Antibody Fv designs against the putative mutator protein MutT4

The target is the putative mutator protein MutT4 from Actinomycetes: MRETSAGGLVVDGLGGPRERLCAALIGRTDRRGRLLWSLPKGHIERGETPEQTAEREVAEETGINGTVLAPLGSIDYWFVTEGRRVHKTVHHYLLRFTGGQLSDEDVEVTEVAWVPLAELHTRLAYADERKLAERAGDMIDRMAADPAGFTLPADGRGIAEA

The starting Fv, with each chain numbered sequentially and its residues prefixed H: (heavy) or L: (light) to set them apart from the target's, is: VH: EVQLVQSGAEVKKPGESLKISCKGSGYTFSEYYIGWVRQMPGKGLEWMGDIDLEDDFITYSEKFKVQVTISADKSISTAYLQWSSLKASDTAMYYCARLALVNSDDPEYRKTYWGQGTLVTVSS VL: DIVMTQTPLSLSVTPGQPASISCRSSQSLLRKDGENYLHWYLQKPGQSPQLLIYKASNRASGVPDRFSGSGSGTDFTLKISRVEAEDVGVYYCSQTYSQYFTFGQGTKVEIK

Every structure here, and every gain, loss or tie, is a computational estimate rather than a measurement.

The first design, H:F57L, is predicted to be tolerated. In CDR-H2 the phenylalanine rests against A125 and Y126 of a target loop. Leucine keeps Y126 and trades A125 for L36, while L:Y97 stops leaning on L35. This patch apparently accepts an aliphatic side chain as well as a ring. The starting Fv remains the template, the best design so far.

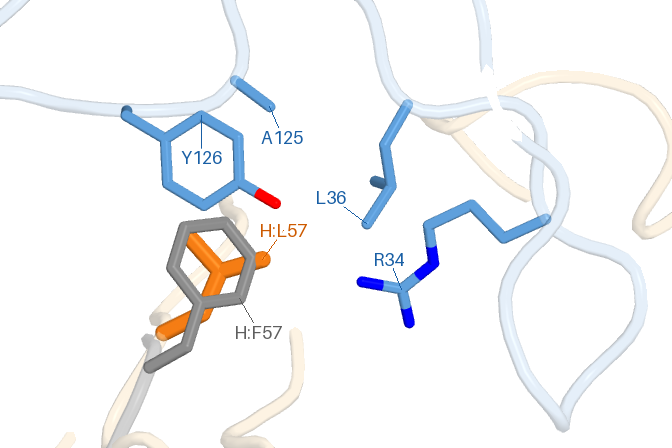
H:F57L is shown near target R34, L36, A125 and Y126, with the old side chain gray, the new one orange and the target's residues blue. Dashes in these pictures mark polar contacts in a single prediction; a bond that most other predictions lack is treated as absent in the text.

Pairing L:R31L with L:Q99V comes out far behind in the prediction. In the template, L:R31 of CDR-L1 hydrogen-bonds to the G33 backbone and lies against L35 and T110. L:Q99 of CDR-L3 touches R34 and A125 and bonds to the backbones of L35, T122 and R123. The variant cannot be placed reliably, but neither new side chain can form hydrogen bonds, which may be the trouble.

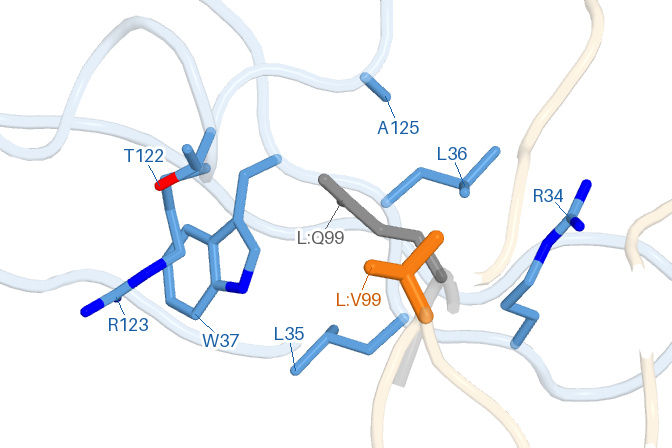
L:Q99V is shown with target R34, L35, L36, W37, T122, R123 and A125.

H:N103Q with L:Q99R is predicted to be advantageous. In CDR-H3, the asparagine only grazes T29, R31 and G33, whereas glutamine settles against them, and both its main chain and that of H:V102 bond to the R31 backbone. L:R99 keeps the contacts with T122 and A125, exchanges the bonds to L35 and R123 for bonds to R34 and L124, and approaches the like-charged R130. L:T96 gains a bond to the R32 backbone, although L:Y97 loses its E111 bond and L35 packing, and L:Y100 its T122 bond. A closer fit around R31 plausibly outweighs these costs, but the credit cannot be divided. Both replacements enter the template.

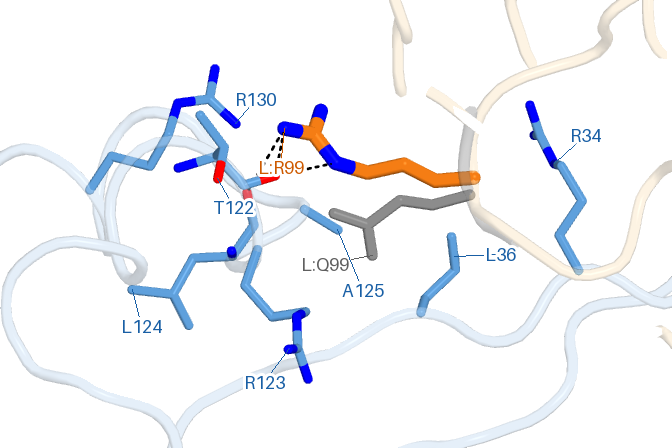
L:Q99R is shown with target R34, L36, T122, R123, L124, A125 and R130.

The design carrying L:Y37N and L:S98W falls behind in the prediction. Asparagine substitutes a backbone hydrogen bond for the tyrosine's packing against G33. Tryptophan reaches W37 and R123, where serine merely brushes R34 and L35. Meanwhile L:R31 loses T110 and L:T96 loses its R32 bond, so the new contacts may come at the expense of more useful ones.

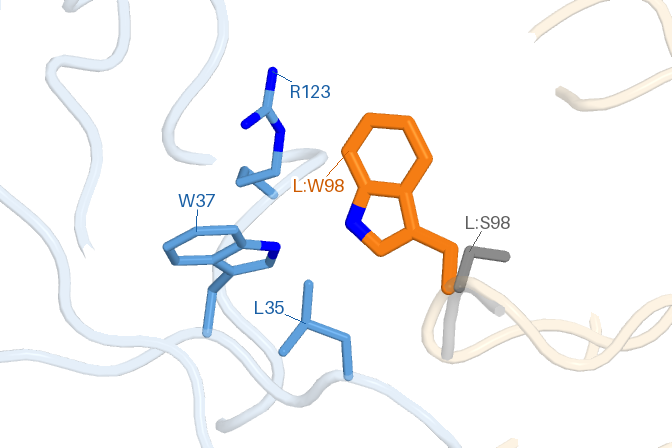
L:S98W is shown with target L35, W37 and R123.

H:E31D together with L:Y97R is predicted to be damaging. The shorter acid in CDR-H1 preserves the backbone hydrogen bond to R31. Arginine forms a salt bridge with E111 but gives up the tyrosine's main-chain bond to L35, and the L:R31 contact with T110 and the L:T96 bond to R32 again disappear. An added charge pair seems poor compensation for disturbed backbone bonding.

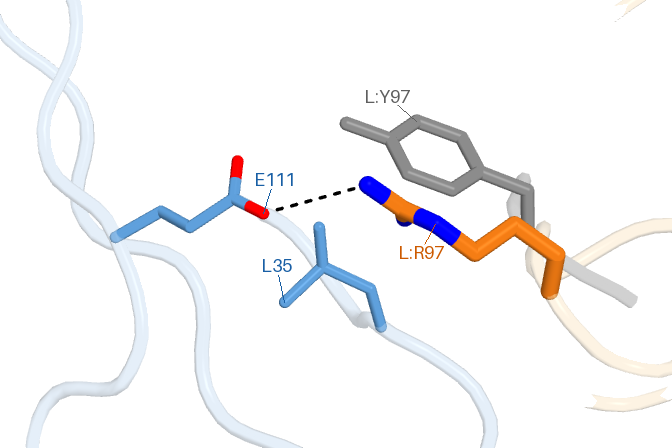
L:Y97R is shown with target L35 and E111.

Combining H:F57L with H:A100P comes out ahead in the prediction. The phenylalanine, which in this template touches L36, A125 and Y126, gives way to a leucine touching only Y126. Proline, like alanine, hardly reaches R32. The contacts do not explain the gain. Since leucine was neutral earlier, stiffening of CDR-H3 by proline is a reasonable guess, though that comparison used another template. Both replacements are carried forward.

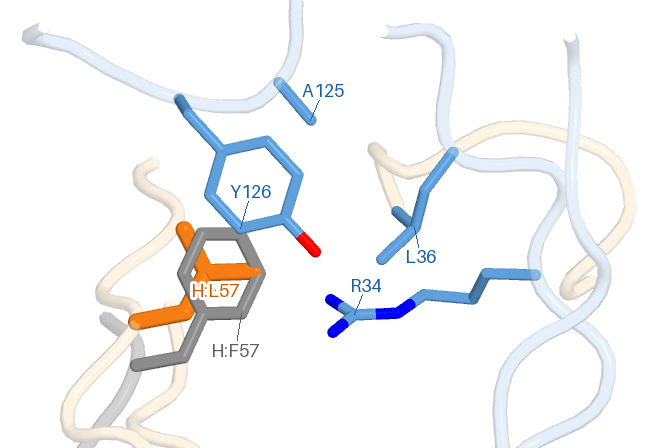
H:F57L is shown with target R34, L36, A125 and Y126.

H:P100R alone is predicted to be severely damaging, and yields no dependable model of the complex. Proline makes only glancing contact with R32, so little direct packing is at stake. More likely, arginine loosens the loop or brings unwelcome bulk and positive charge toward the target's R31 and R32.

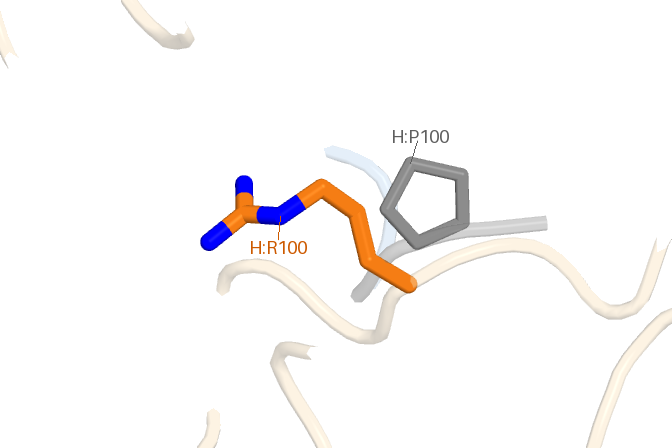
H:P100R is laid onto the earlier design's pose, with no target residue close enough to draw.

With H:V102D, the design lands far behind in the prediction. Valine sits against R32 while its main chain bonds to that of R31; where aspartate would sit is unresolved. An acid might seem a natural partner for these arginines, but this position probably needs nonpolar packing, and partly burying a carboxylate is costly.

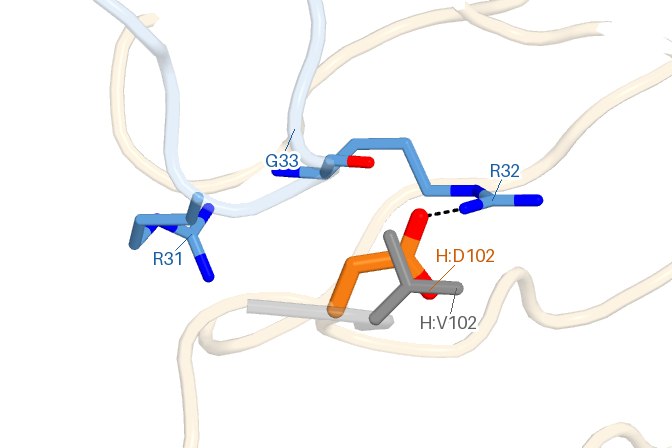
H:V102D is shown with target R31, R32 and G33.

H:L99G plus L:Y97A is predicted to do heavy damage. Glycine abandons the leucine's contact with R32, and alanine only skims L35, without the tyrosine's main-chain bond. H:Y33 lets go of D30 and R31, L:R31 loses T110, and H:D52 ends up near the like-charged D30. New contacts from H:T59 and L:F101 to R34 do not make up for this. Removing so much side-chain volume appears to unsettle the wider interface.

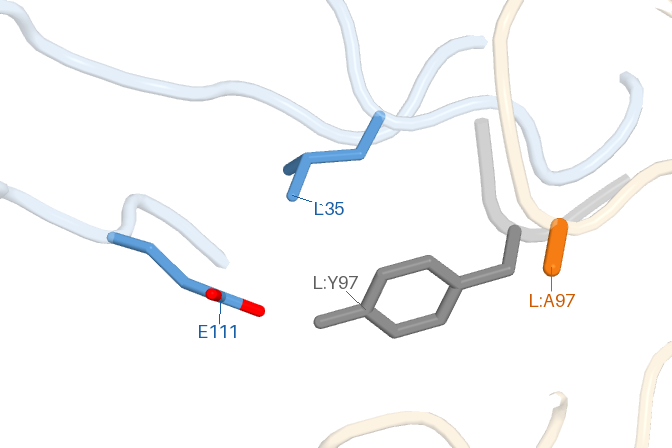
L:Y97A is shown with target L35 and E111.

The replacement H:L101M comes out ahead in the prediction and joins the template. Leucine and methionine both lie against R31 from CDR-H3, so the contacts offer no clear explanation. The flexible, unbranched methionine may simply follow the arginine's long side chain more closely.

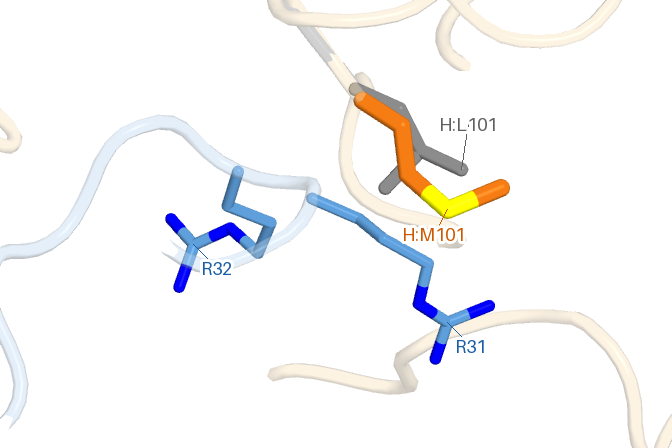
H:L101M is shown with target R31 and R32.

H:L57F with H:Q103G is predicted to be strongly damaging, and the Fv has no trustworthy placement. In the template, leucine touches Y126, while glutamine fits against T29, R31 and G33 and makes a main-chain bond to R31. Because phenylalanine served about as well as leucine earlier, suspicion falls on glycine, which removes a side chain and frees the backbone, but it is not tested alone.

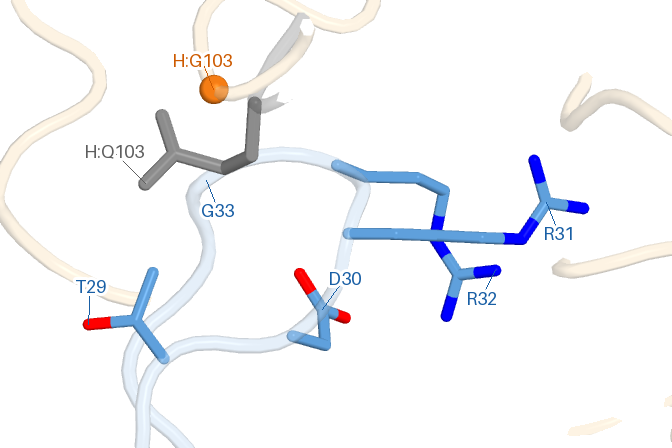
H:Q103G is shown with target T29, D30, R31, R32 and G33.

The pair H:M101L and L:L30V comes out far behind in the prediction. Leucine retains methionine's contact with R31, and neither residue at L:30 engages the target steadily, so the contacts leave the loss unexplained. Undoing the methionine presumably accounts for part of it, and valine may also alter how CDR-L1 is supported.

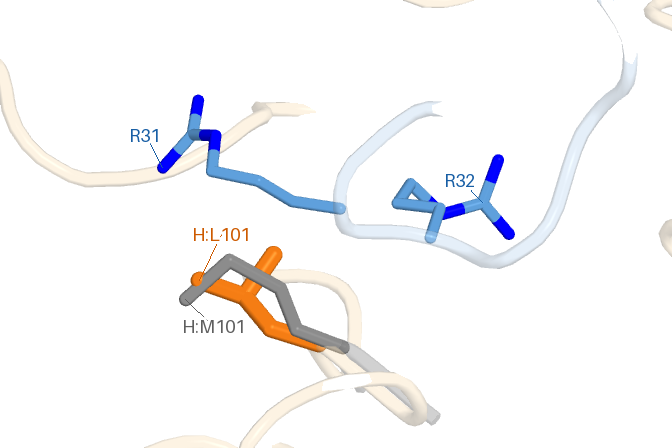
H:M101L is shown with target R31 and R32.

L:T96S is predicted to be damaging. Threonine in CDR-L3 bonds to the R32 backbone and pairs its main chain with that of R34, whereas serine keeps only the R32 bond. The hydroxyl survives, which suggests that threonine's methyl group helps hold the loop in position for backbone pairing.

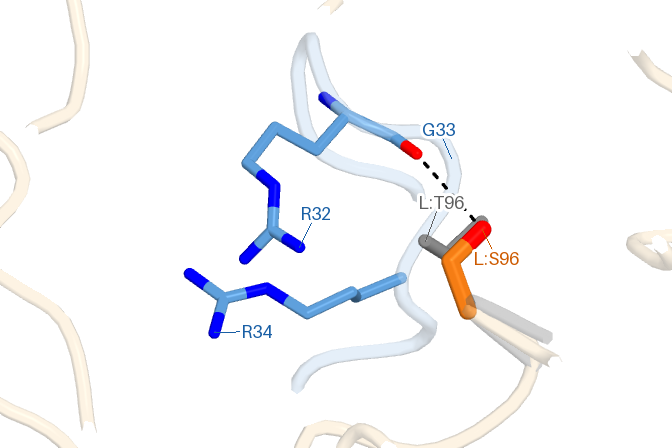
L:T96S is shown with target R32, G33 and R34.

Introducing H:M101E and H:R110G puts the design far behind in the prediction, with no reliable docked arrangement. Methionine's nonpolar surface against R31 is exchanged for a charge, which may suit the site poorly. H:R110 has no stable target contact, but glycine there could also change the shape of CDR-H3.

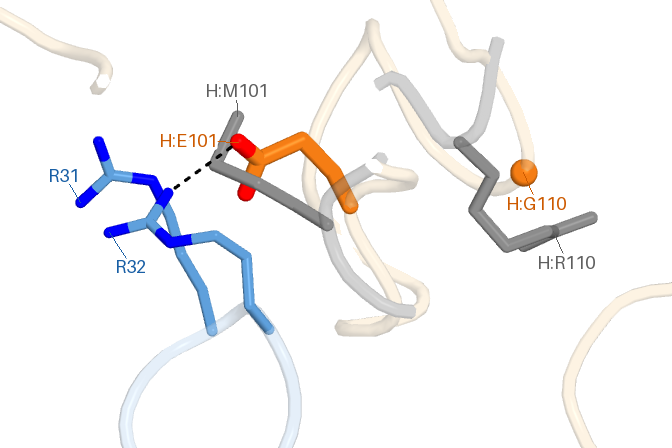
H:M101E and H:R110G are shown with target R31 and R32.

H:M101D with L:Y37L is predicted to be very damaging, and its binding geometry is uncertain. The replacements remove the methionine beside R31 and the aromatic ring against G33. Neither is isolated, but the result fits the earlier setbacks involving an acid at H:101 or the loss of L:Y37.

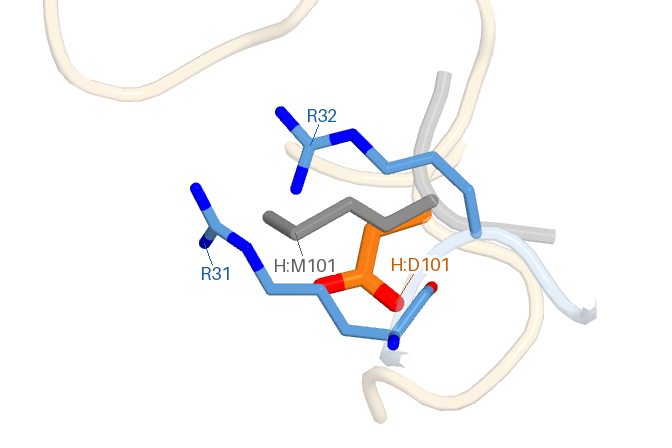
H:M101D is shown with target R31 and R32.

The best design overall carries H:F57L, H:A100P, H:L101M, H:N103Q and L:Q99R. It comes out far ahead of the starting Fv in the prediction, with an interface modelled at moderate confidence. Its sequence is: VH: EVQLVQSGAEVKKPGESLKISCKGSGYTFSEYYIGWVRQMPGKGLEWMGDIDLEDDLITYSEKFKVQVTISADKSISTAYLQWSSLKASDTAMYYCARLPMVQSDDPEYRKTYWGQGTLVTVSS VL: DIVMTQTPLSLSVTPGQPASISCRSSQSLLRKDGENYLHWYLQKPGQSPQLLIYKASNRASGVPDRFSGSGSGTDFTLKISRVEAEDVGVYYCSQTYSRYFTFGQGTKVEIK

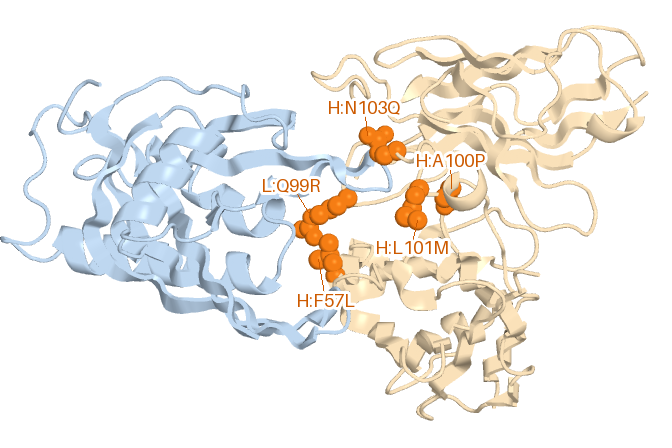
The whole final complex is shown with the target pale blue, the binder pale orange and the side chains that differ from the start as orange spheres.

The predictions favor a binder that grips the target from T29 to L35 through charge, packing and backbone hydrogen bonds. The favored acids are in CDR-H2, where H:D50 pairs with R32 and R34, and H:D52 and H:E54 with R31. H:Y33 lies against R31 and R32 and bonds to D30. CDR-H3 does best with nonpolar side chains along those arginines (H:L99, H:M101 and H:V102), proline at H:100 and glutamine at H:103. In the light chain, the favored set is L:R31 and L:Y37 around G33, L:T96 and L:Y97 pairing with the backbones of R34 and L35, and a long hydrogen-bond donor, L:R99, reaching T122 and L124. Either leucine or phenylalanine at H:57 can cover Y126.

The predictions argue against charged residues at H:100 to H:102, even acids facing this arginine-rich loop, and against glycine in CDR-H3, trimming L:T96, or buying new side-chain contacts at the cost of established backbone bonds. Several of these preferences rest on paired replacements, so they are less certain than those tested singly.